# Lab notebook: an antibody Fv against an SRPBCC domain protein

The target is an SRPBCC domain-containing protein from unclassified Synechococcus. The site poses a mixed chemical problem. Strand residues such as Q35, T45, T47, T74 and Q75 offer polar surface, E49, D51 and E52 bring negative charge, and R114 brings positive charge, with H111 close by. Prolines P54, P77 and P110 add small nonpolar patches. A binder has to match charge in some places and shape in others.

The binder is an antibody Fv, a heavy-chain and a light-chain variable domain, each numbered sequentially from its first residue. All structures here are computed models, and every change in binding is a prediction, not a measurement.

Target sequence: MTISLQHSINVNASPATVYQALTNLDQIARWHCGQVNGEVAIGQTLTLESDEGPTFTWTTRELIPSSKIVQQCTQGPGSSTGKALTFQLRESGQHTSIELSHDGWDPADPHLPRCNTHWGHVLHRLKAYVDQ

Starting binder sequence: VH: EVQLQQSGPELVQPGASVKISCKTSGYTFDDVLMHWVKQSHGKSLEWIGGILFVNQFTSYKQSFKDKATLTVDKSSSTAYMELNSLTSEDSAVYYCATGWTTYWGQGTLVTVSA VL: DILLTQSPAILSVSPGERVSFSCRASQSIRFYIHWFQQRINGSPRLLIEYDSIKKSGIPSRFSGSGSGTDFTLTINSVESEDIADYYCQQLFRRKPTFGSGTKLEIK

Backbone model:
Amino acid sequence: MTISLQHSINVNASPATVYQALTNLDQIARWHCGQVNGEVAIGQTLTLESDEGPTFTWTTRELIPSSKIVQQCTQGPGSSTGKALTFQLRESGQHTSIELSHDGWDPADPHLPRCNTHWGHVLHRLKAYVDQ
Amino acid sequence: EVQLQQSGPELVQPGASVKISCKTSGYTFDDVLMHWVKQSHGKSLEWIGGILFVNQFTSYKQSFKDKATLTVDKSSSTAYMELNSLTSEDSAVYYCATGWTTYWGQGTLVTVSA
Amino acid sequence: DILLTQSPAILSVSPGERVSFSCRASQSIRFYIHWFQQRINGSPRLLIEYDSIKKSGIPSRFSGSGSGTDFTLTINSVESEDIADYYCQQLFRRKPTFGSGTKLEIK
Repeated sequence: MTISLQHSINVNASPATVYQALTNLDQIARWHCGQVNGEVAIGQTLTLESDEGPTFTWTTRELIPSSKIVQQCTQGPGSSTGKALTFQLRESGQHTSIELSHDGWDPADPHLPRCNTHWGHVLHRLKAYVDQ
Repeated sequence: EVQLQQSGPELVQPGASVKISCKTSGYTFDDVLMHWVKQSHGKSLEWIGGILFVNQFTSYKQSFKDKATLTVDKSSSTAYMELNSLTSEDSAVYYCATGWTTYWGQGTLVTVSA
Repeated sequence: DILLTQSPAILSVSPGERVSFSCRASQSIRFYIHWFQQRINGSPRLLIEYDSIKKSGIPSRFSGSGSGTDFTLTINSVESEDIADYYCQQLFRRKPTFGSGTKLEIK
């Protein structure tokens, strides 16, 4: 049996603005705080090297403009490799709701608590970027 | 089970080049970040560089940028490291490692004869 | 580069004793530290990943702890098979570095 890590955050930007922040490499580089290489497009690989953390490689599985991004980790720290990451964006009043799901976790995985904290930090960094 | 199999030991002359292979098996994804590490006799481990199989992006320790060249053959799941202009200071055991250094090859002894 | 300082260089203990290996980073690496065992003529073997997470198959007598800049590997009751060199490694940045190692000897 597997579970998903789920996070939700509201940001003061349109879904289109958030989508660009998650898919445009120049923008990702501004809030990710590290080197960004590759491309966010279906079947293509994005490599995120952090100045203060691990490197991730993501292969994009699904893109719905201003709405949804699905990426599979093809190389990552801990137990991340093989797991899918989904961003869903919904307009919510004067905000955009960003819902993150990191799927395929064993509930007993010892890496789970730190990964849970990691995604919270990522979402707050994204919020700081898009709210400005 | 992930396994890394390296090519056998090399005895080479100063000034020569050597190419070490590292074949991966048992990895369930087509993307691998392969690290290469040097260990001189009686000394600690020293990172040389790394290469991503998917896009062949490389990173090197500055002191190895002109010494080592990392390449991959995705179809055979094999990483390579070529060491050029060998001197006696290059005599060492060289390891490949992946899975965030969870999996290590058996090592390749390179001996540069005086 | 992030420097990892291991101390002492040599630990000499009797069987059954508790032993601790120290690794200090030149700047905070949060919990991105791995501990390796390397027996004579062997490849490095990952014991503890991410500070405190023990790899499958590693005996219960091994544990890791610490945070930020100060990290410890502990063997609760040393056995003769534990004779080896022990290394710490940081993976905080894209260029990993290793400590100089601590040799464990049995009296």

Each variant is compared with the incumbent, the best design so far.

## 1. Heavy-chain Y27→D + F29→L

The Y27→D + F29→L variant's predicted binding to the target parallels that of the starting design, which remains the incumbent. Residue 27, in CDR-H1, has no lasting contact with the target as tyrosine or as aspartate. Nearby F29 packs against target T81 and G82, while L29 packs against T74 and T81. Leucine is also nonpolar, which may be why the exchange costs little.

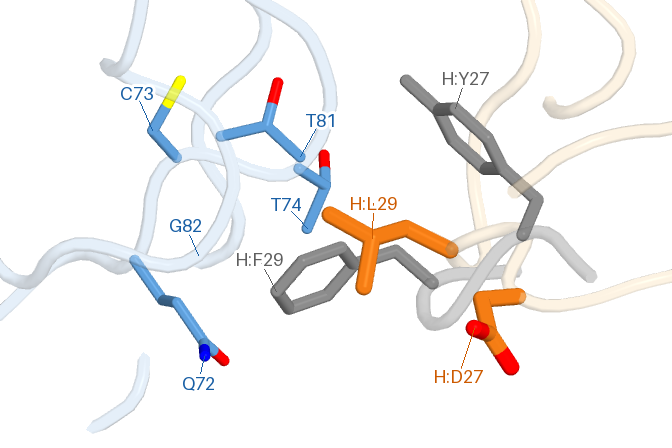
Heavy-chain Y27→D and F29→L near target T74, T81 and G82, with old side chains in gray, new ones in orange and target residues in blue. In every panel, a dashed line is a polar contact in that particular model; only those that persist from model to model count as bonds in the text.

## 2. Heavy-chain W100→Y + light-chain R94→Q

With W100→Y + R94→Q applied, binding to the target is presumably reduced, and the incumbent stays. In the incumbent, heavy-chain W100 in CDR-H3 packs against target Q75, G76 and P77, and its side chain hydrogen-bonds to the backbone of G76. Light-chain R94 in CDR-L3 forms a salt bridge with target E49. The model does not place either new residue reliably. Glutamine has no charge to offer E49, which may contribute, but the two changes cannot be separated.

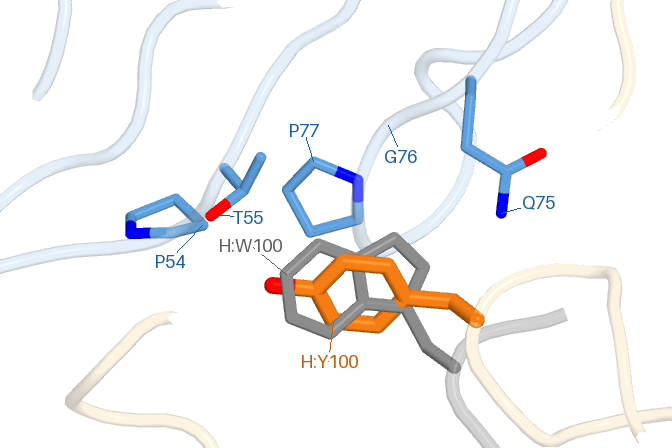
Heavy-chain W100→Y near target Q75, G76 and P77.

## 3. Heavy-chain W100→L + light-chain R94→Y

Introduced into this binder, W100→L + R94→Y is predicted to be a large setback for binding, so the incumbent stays. The same two positions are at stake: the heavy-chain tryptophan on target Q75, G76 and P77, and the light-chain arginine paired with E49. Neither replacement settles into a dependable position. Tyrosine, like glutamine before it, lacks the positive charge that pairs with E49, a plausible part of the loss. How much belongs to leucine is unknown.

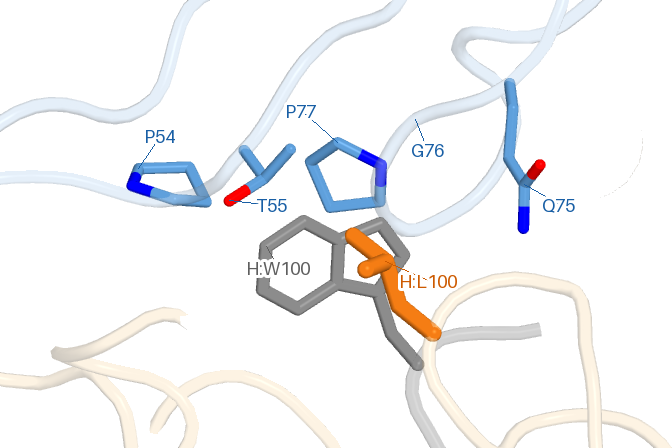
Heavy-chain W100→L near target Q75, G76 and P77.

## 4. Heavy-chain Y27→L + D31→N

The Y27→L + D31→N variant is predicted to underperform the incumbent, which is kept. Both positions lie in CDR-H1. Y27 makes no lasting contact with the target, whereas D31 packs against target T74. The modelled positions of L27 and N31 are too uncertain to interpret, so the contacts do not explain the drop.

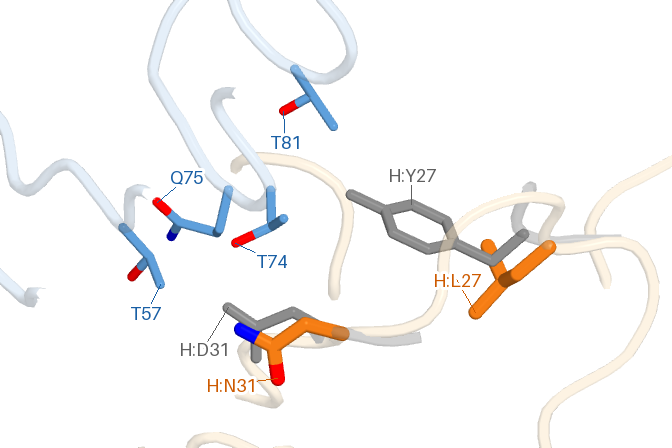
Heavy-chain Y27→L and D31→N near target T57, T74 and T81, with the variant laid onto the earlier design's pose.

## 5. Heavy-chain W100→E + light-chain S52→D

With W100→E + S52→D applied, binding to the target is presumably enhanced by a wide margin, and this variant becomes the incumbent. Heavy-chain E100 gives up the tryptophan's contacts with target G76 but hydrogen-bonds to Q75 and still packs against P77. In CDR-L2, S52 only grazes target R114, while D52 forms a salt bridge with it. Aspartate's negative charge suits the arginine, a likely contributor, though nothing here separates its share from that of E100.

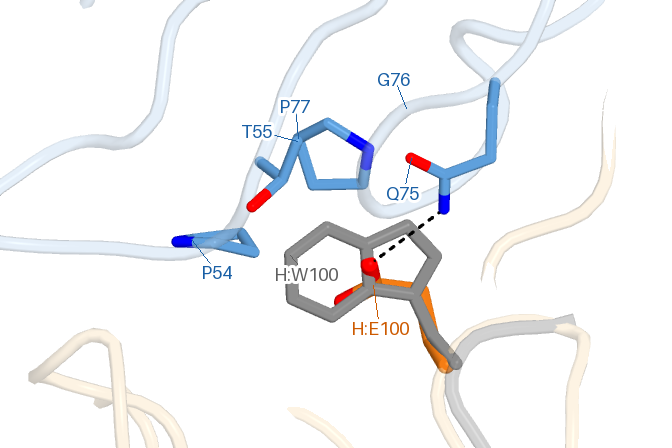
Heavy-chain W100→E near target Q75, G76 and P77.

## 6. Heavy-chain V54→R + E100→D

Introduced into this binder, V54→R + E100→D is predicted to be a large setback for binding, and the incumbent stays. Heavy-chain V54 in CDR-H2 packs against target T45, and E100 reaches Q75 and P77. Neither new side chain has a dependable position. Aspartate keeps the charge of glutamate but is shorter, so it may reach Q75 and P77 less well. The arginine's part in the loss remains open.

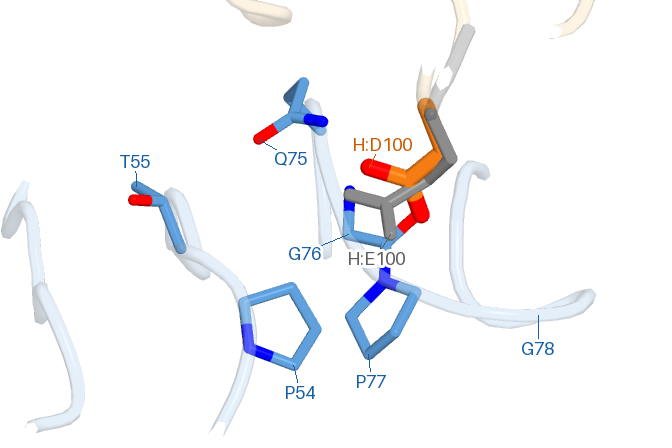
Heavy-chain E100→D near target Q75, G76 and P77, with the variant laid onto the earlier design's pose.

## 7. Heavy-chain D31→V + L33→V

The D31→V + L33→V variant is predicted to underperform the incumbent, which remains in place. In the incumbent, heavy-chain D31 packs against target T57 and hydrogen-bonds to T74, while L33 packs against Q75. V31 holds no lasting contact, V33 stays on Q75, and the unchanged V32 now packs against T74. Valine's side chain cannot hydrogen-bond, so the lost bond to T74 may matter more than the packing gained there.

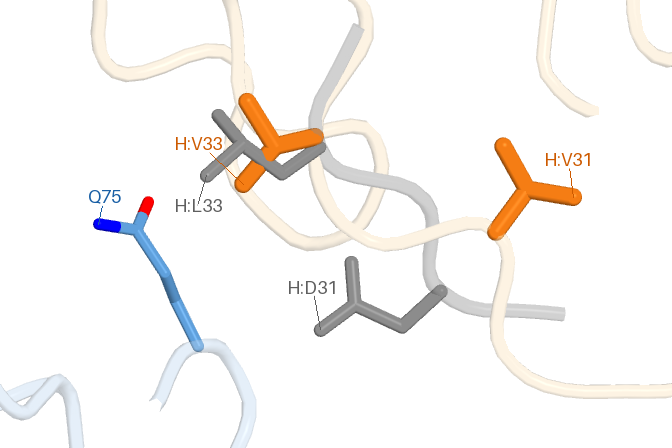
Heavy-chain D31→V and L33→V near target Q75, with the old binder laid onto the new pose.

## 8. Light-chain F31→S + Y32→N

With F31→S + Y32→N applied, binding to the target is presumably reduced, and heavily; the incumbent stays. Both residues sit in CDR-L1. F31 packs against target R114, and Y32 packs against G53 and P54. The model gives no reliable position for S31 or N32. Both replacements are smaller and lack an aromatic ring, so lost packing surface is a reasonable inference, without showing which position matters more.

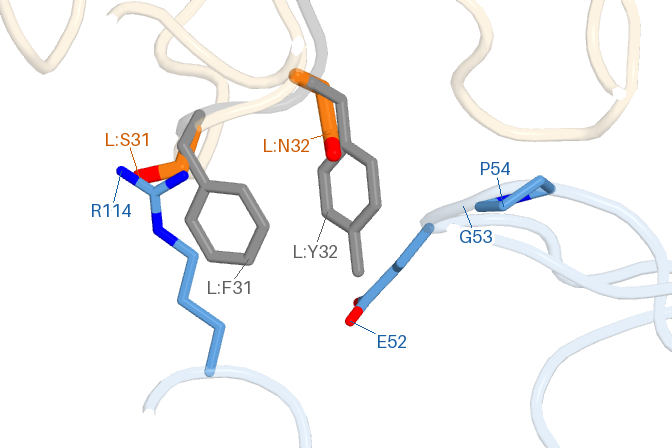
Light-chain F31→S and Y32→N near target G53, P54 and R114, with the variant laid onto the earlier design's pose.

## 9. Light-chain R30→L + R94→H

Introduced into this binder, R30→L + R94→H is predicted to be a large setback for binding, so the incumbent is retained. Light-chain R30 in CDR-L1 merely brushes target E52. R94 does more, hydrogen-bonding to Q35 and packing against E49. Neither L30 nor H94 is placed with any certainty. Histidine is shorter than arginine and mostly uncharged at neutral pH, which may make it a poorer partner for E49.

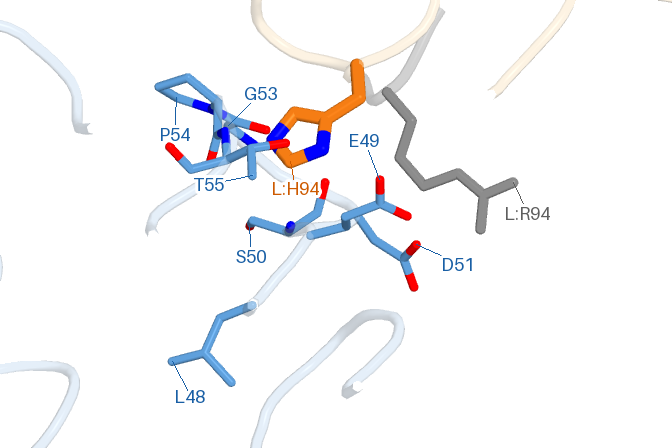
Light-chain R94→H near target E49, D51 and G53, with the variant laid onto the earlier design's pose.

## 10. Heavy-chain L33→F + light-chain F92→W

The L33→F + F92→W variant is predicted to underperform the incumbent by a wide margin, and the incumbent stays. Heavy-chain L33 packs against target Q75. Light-chain F92 in CDR-L3 packs against E52, and its backbone hydrogen-bonds with the backbone of G53. The new contacts cannot be read with confidence. Both replacements are bulkier, so crowding is possible, at one position or both.

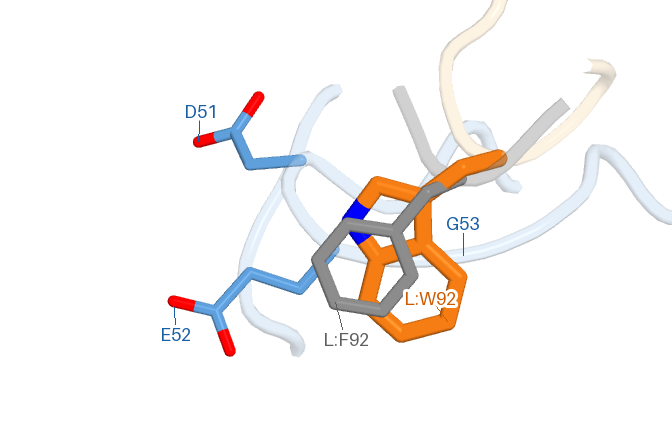
Light-chain F92→W near target D51, E52 and G53.

## 11. Heavy-chain G99→S + light-chain R94→K

With G99→S + R94→K applied, binding to the target is presumably enhanced, and this variant becomes the incumbent. Heavy-chain residue 99 in CDR-H3 has no lasting target contact before or after. Light-chain K94 keeps the hydrogen bond to target Q35 and forms a salt bridge with E49, where R94 was only packing in the previous incumbent. The unchanged light-chain R93 also gains packing and a salt bridge with E52. Positive charge facing these acids probably helps, although S99 arrives in the same variant.

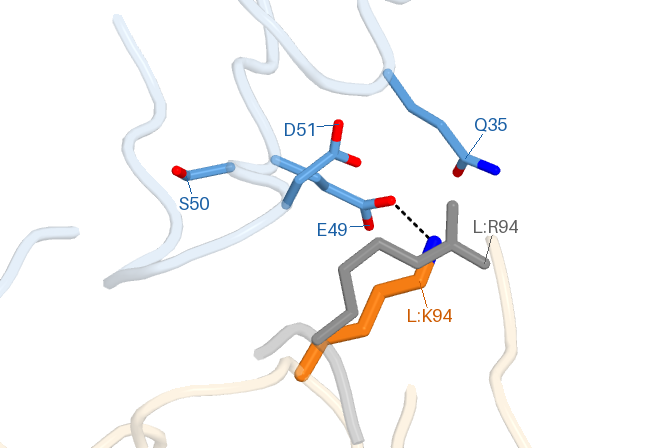
Light-chain R94→K near target Q35, E49 and D51.

## 12. Heavy-chain N55→W + F57→K

Introduced into this binder, N55→W + F57→K is predicted to be an improvement for binding, and the variant becomes the incumbent. Both positions are in CDR-H2. N55 only skims target N37 and T47, whereas W55 packs against N37, G38, T45 and T47 and hydrogen-bonds to T47. F57 packs against N37, while K57 hydrogen-bonds to Q35 and forms a salt bridge with E49. The unchanged heavy-chain L52 also gains packing on E49. Greater surface from tryptophan and a charge match from lysine are both plausible contributors, and they remain unseparated.

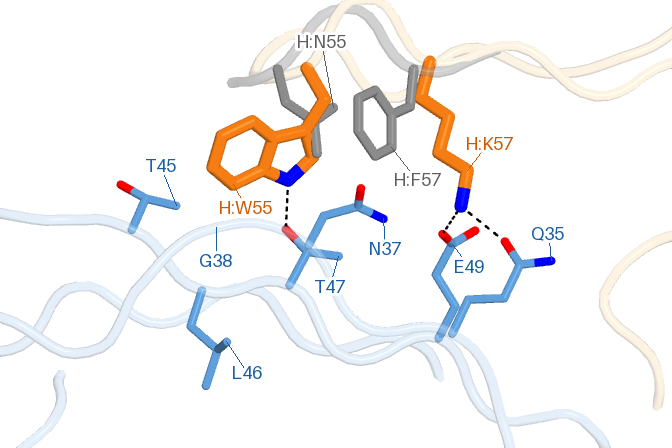
Heavy-chain N55→W and F57→K near target Q35, N37, T45, T47 and E49.

## 13. Light-chain Y32→R + D51→T

The Y32→R + D51→T variant is predicted to underperform the incumbent severely, so the incumbent stays. Light-chain Y32 packs against target G53 and P54, and D51 in CDR-L2 has only marginal contact with R114. Neither R32 nor T51 takes a trustworthy position. Arginine lacks tyrosine's aromatic ring, which may weaken packing on the G53 and P54 surface, but the effect of T51 is not isolated.

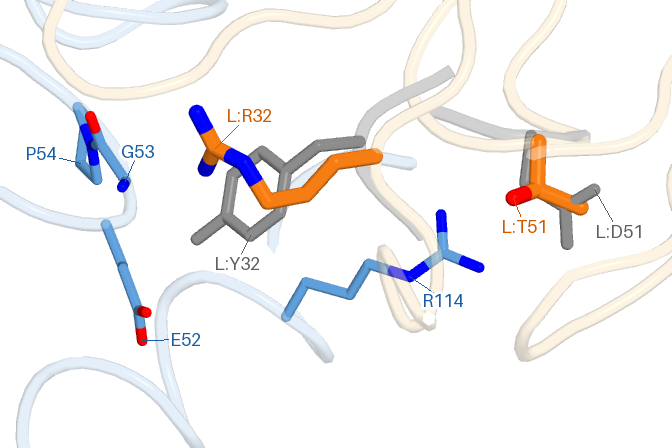
Light-chain Y32→R and D51→T near target G53, P54 and R114, with the variant laid onto the earlier design's pose.

## 14. Heavy-chain D31→N + light-chain F31→D

With D31→N + F31→D applied, binding to the target is presumably reduced, and the incumbent is kept. Heavy-chain N31 retains the contacts of D31: packing on target T57 and T74 and a hydrogen bond to T74. Light-chain D31 still packs against R114 and adds a salt bridge with it. These contacts alone do not explain the loss. A new salt bridge in a model is no guarantee of stronger predicted binding.

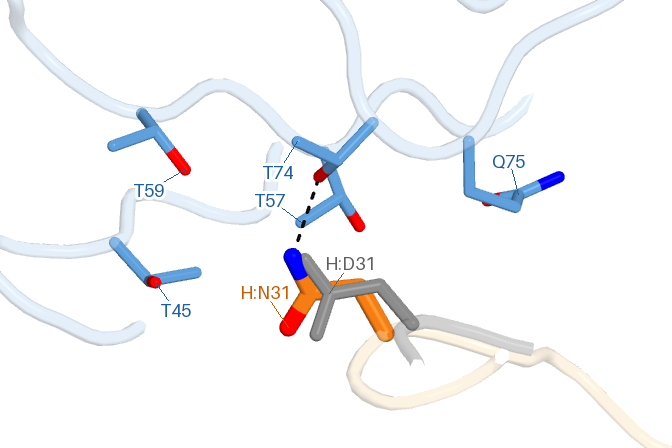
Heavy-chain D31→N near target T57, T74 and Q75.

## 15. Heavy-chain V54→R + T102→P

Introduced into this binder, V54→R + T102→P is predicted to be a neutral change for binding, and the incumbent stays. R54 packs against target T45 as V54 does, and residue 102 in CDR-H3 has no lasting contact in either form. Elsewhere on the heavy chain, E100 gains a side-chain hydrogen bond to the backbone of T55 and packing on G76, while F29 loses its packing on T74, T81 and G82. These gains and losses may roughly cancel.

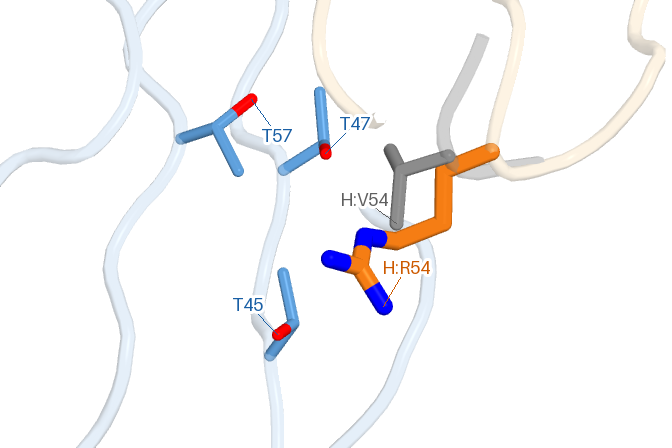
Heavy-chain V54→R near target T45, T47 and T57.

## 16. Heavy-chain D31→N + light-chain R30→K

The D31→N + R30→K variant's predicted binding parallels the incumbent's, so no change is carried forward. Heavy-chain N31 again keeps the packing on target T57 and T74 and the hydrogen bond to T74. Light-chain residue 30 has no lasting contact as arginine or lysine. Asparagine is polar but uncharged, which suggests that a full negative charge is not essential at heavy-chain position 31.

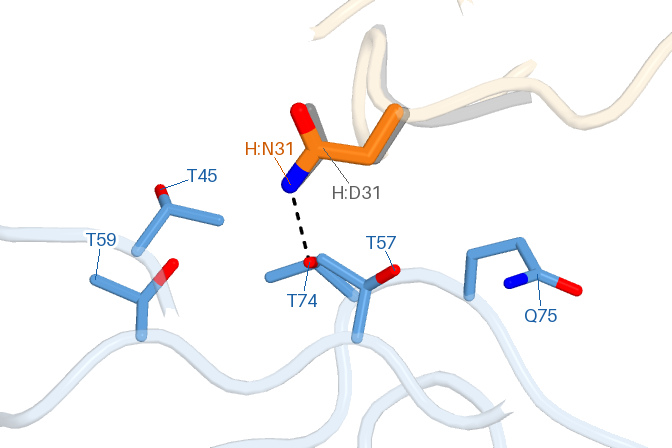
Heavy-chain D31→N near target T57, T74 and Q75.

## The best design

The best design overall is the variant from trial 12, which carries heavy-chain N55→W, F57→K, G99→S and W100→E with light-chain S52→D and R94→K. Its predicted binding is far stronger than that of the starting design.

Final binder sequence: VH: EVQLQQSGPELVQPGASVKISCKTSGYTFDDVLMHWVKQSHGKSLEWIGGILFVWQKTSYKQSFKDKATLTVDKSSSTAYMELNSLTSEDSAVYYCATSETTYWGQGTLVTVSA VL: DILLTQSPAILSVSPGERVSFSCRASQSIRFYIHWFQQRINGSPRLLIEYDDIKKSGIPSRFSGSGSGTDFTLTINSVESEDIADYYCQQLFRKKPTFGSGTKLEIK

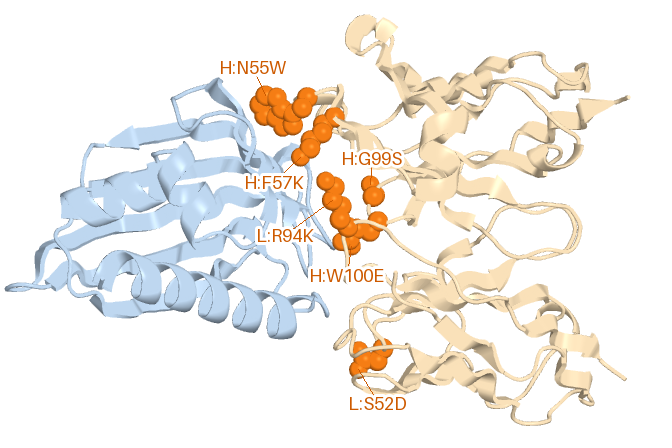
The whole final complex, with the target in pale blue, the binder in pale orange and the side chains that differ from the start as orange spheres.

## What this target wants from a binder

The predictions favor matched charge. Target E49 appears to want a positive side chain: lysine at light-chain 94 and heavy-chain 57 is present in the best design, while glutamine, tyrosine and histidine at light-chain 94 all appear in losing pairs. Target R114 is met by aspartate at light-chain 52, and E52 by light-chain R93.

They also favor packing surface. Tryptophan at heavy-chain 55 covers the N37 to T47 strand region, and aromatic residues at light-chain 31 and 32 cover R114, G53 and P54. Leucine at heavy-chain 33 and phenylalanine at light-chain 92 are best kept, since the replacements tried there come only in losing pairs. Heavy-chain 31 favors a side chain able to hydrogen-bond to T74, with asparagine a possible but unproven substitute for aspartate.

At heavy-chain 100, glutamate is the favored choice near Q75 and P77; shortening it to aspartate, or using tyrosine or leucine there, is best avoided. Heavy-chain 54 seems more tolerant, since both valine and arginine can pack on T45. Nearly all these lessons come from paired changes, so each is a lead to test singly, not a settled rule.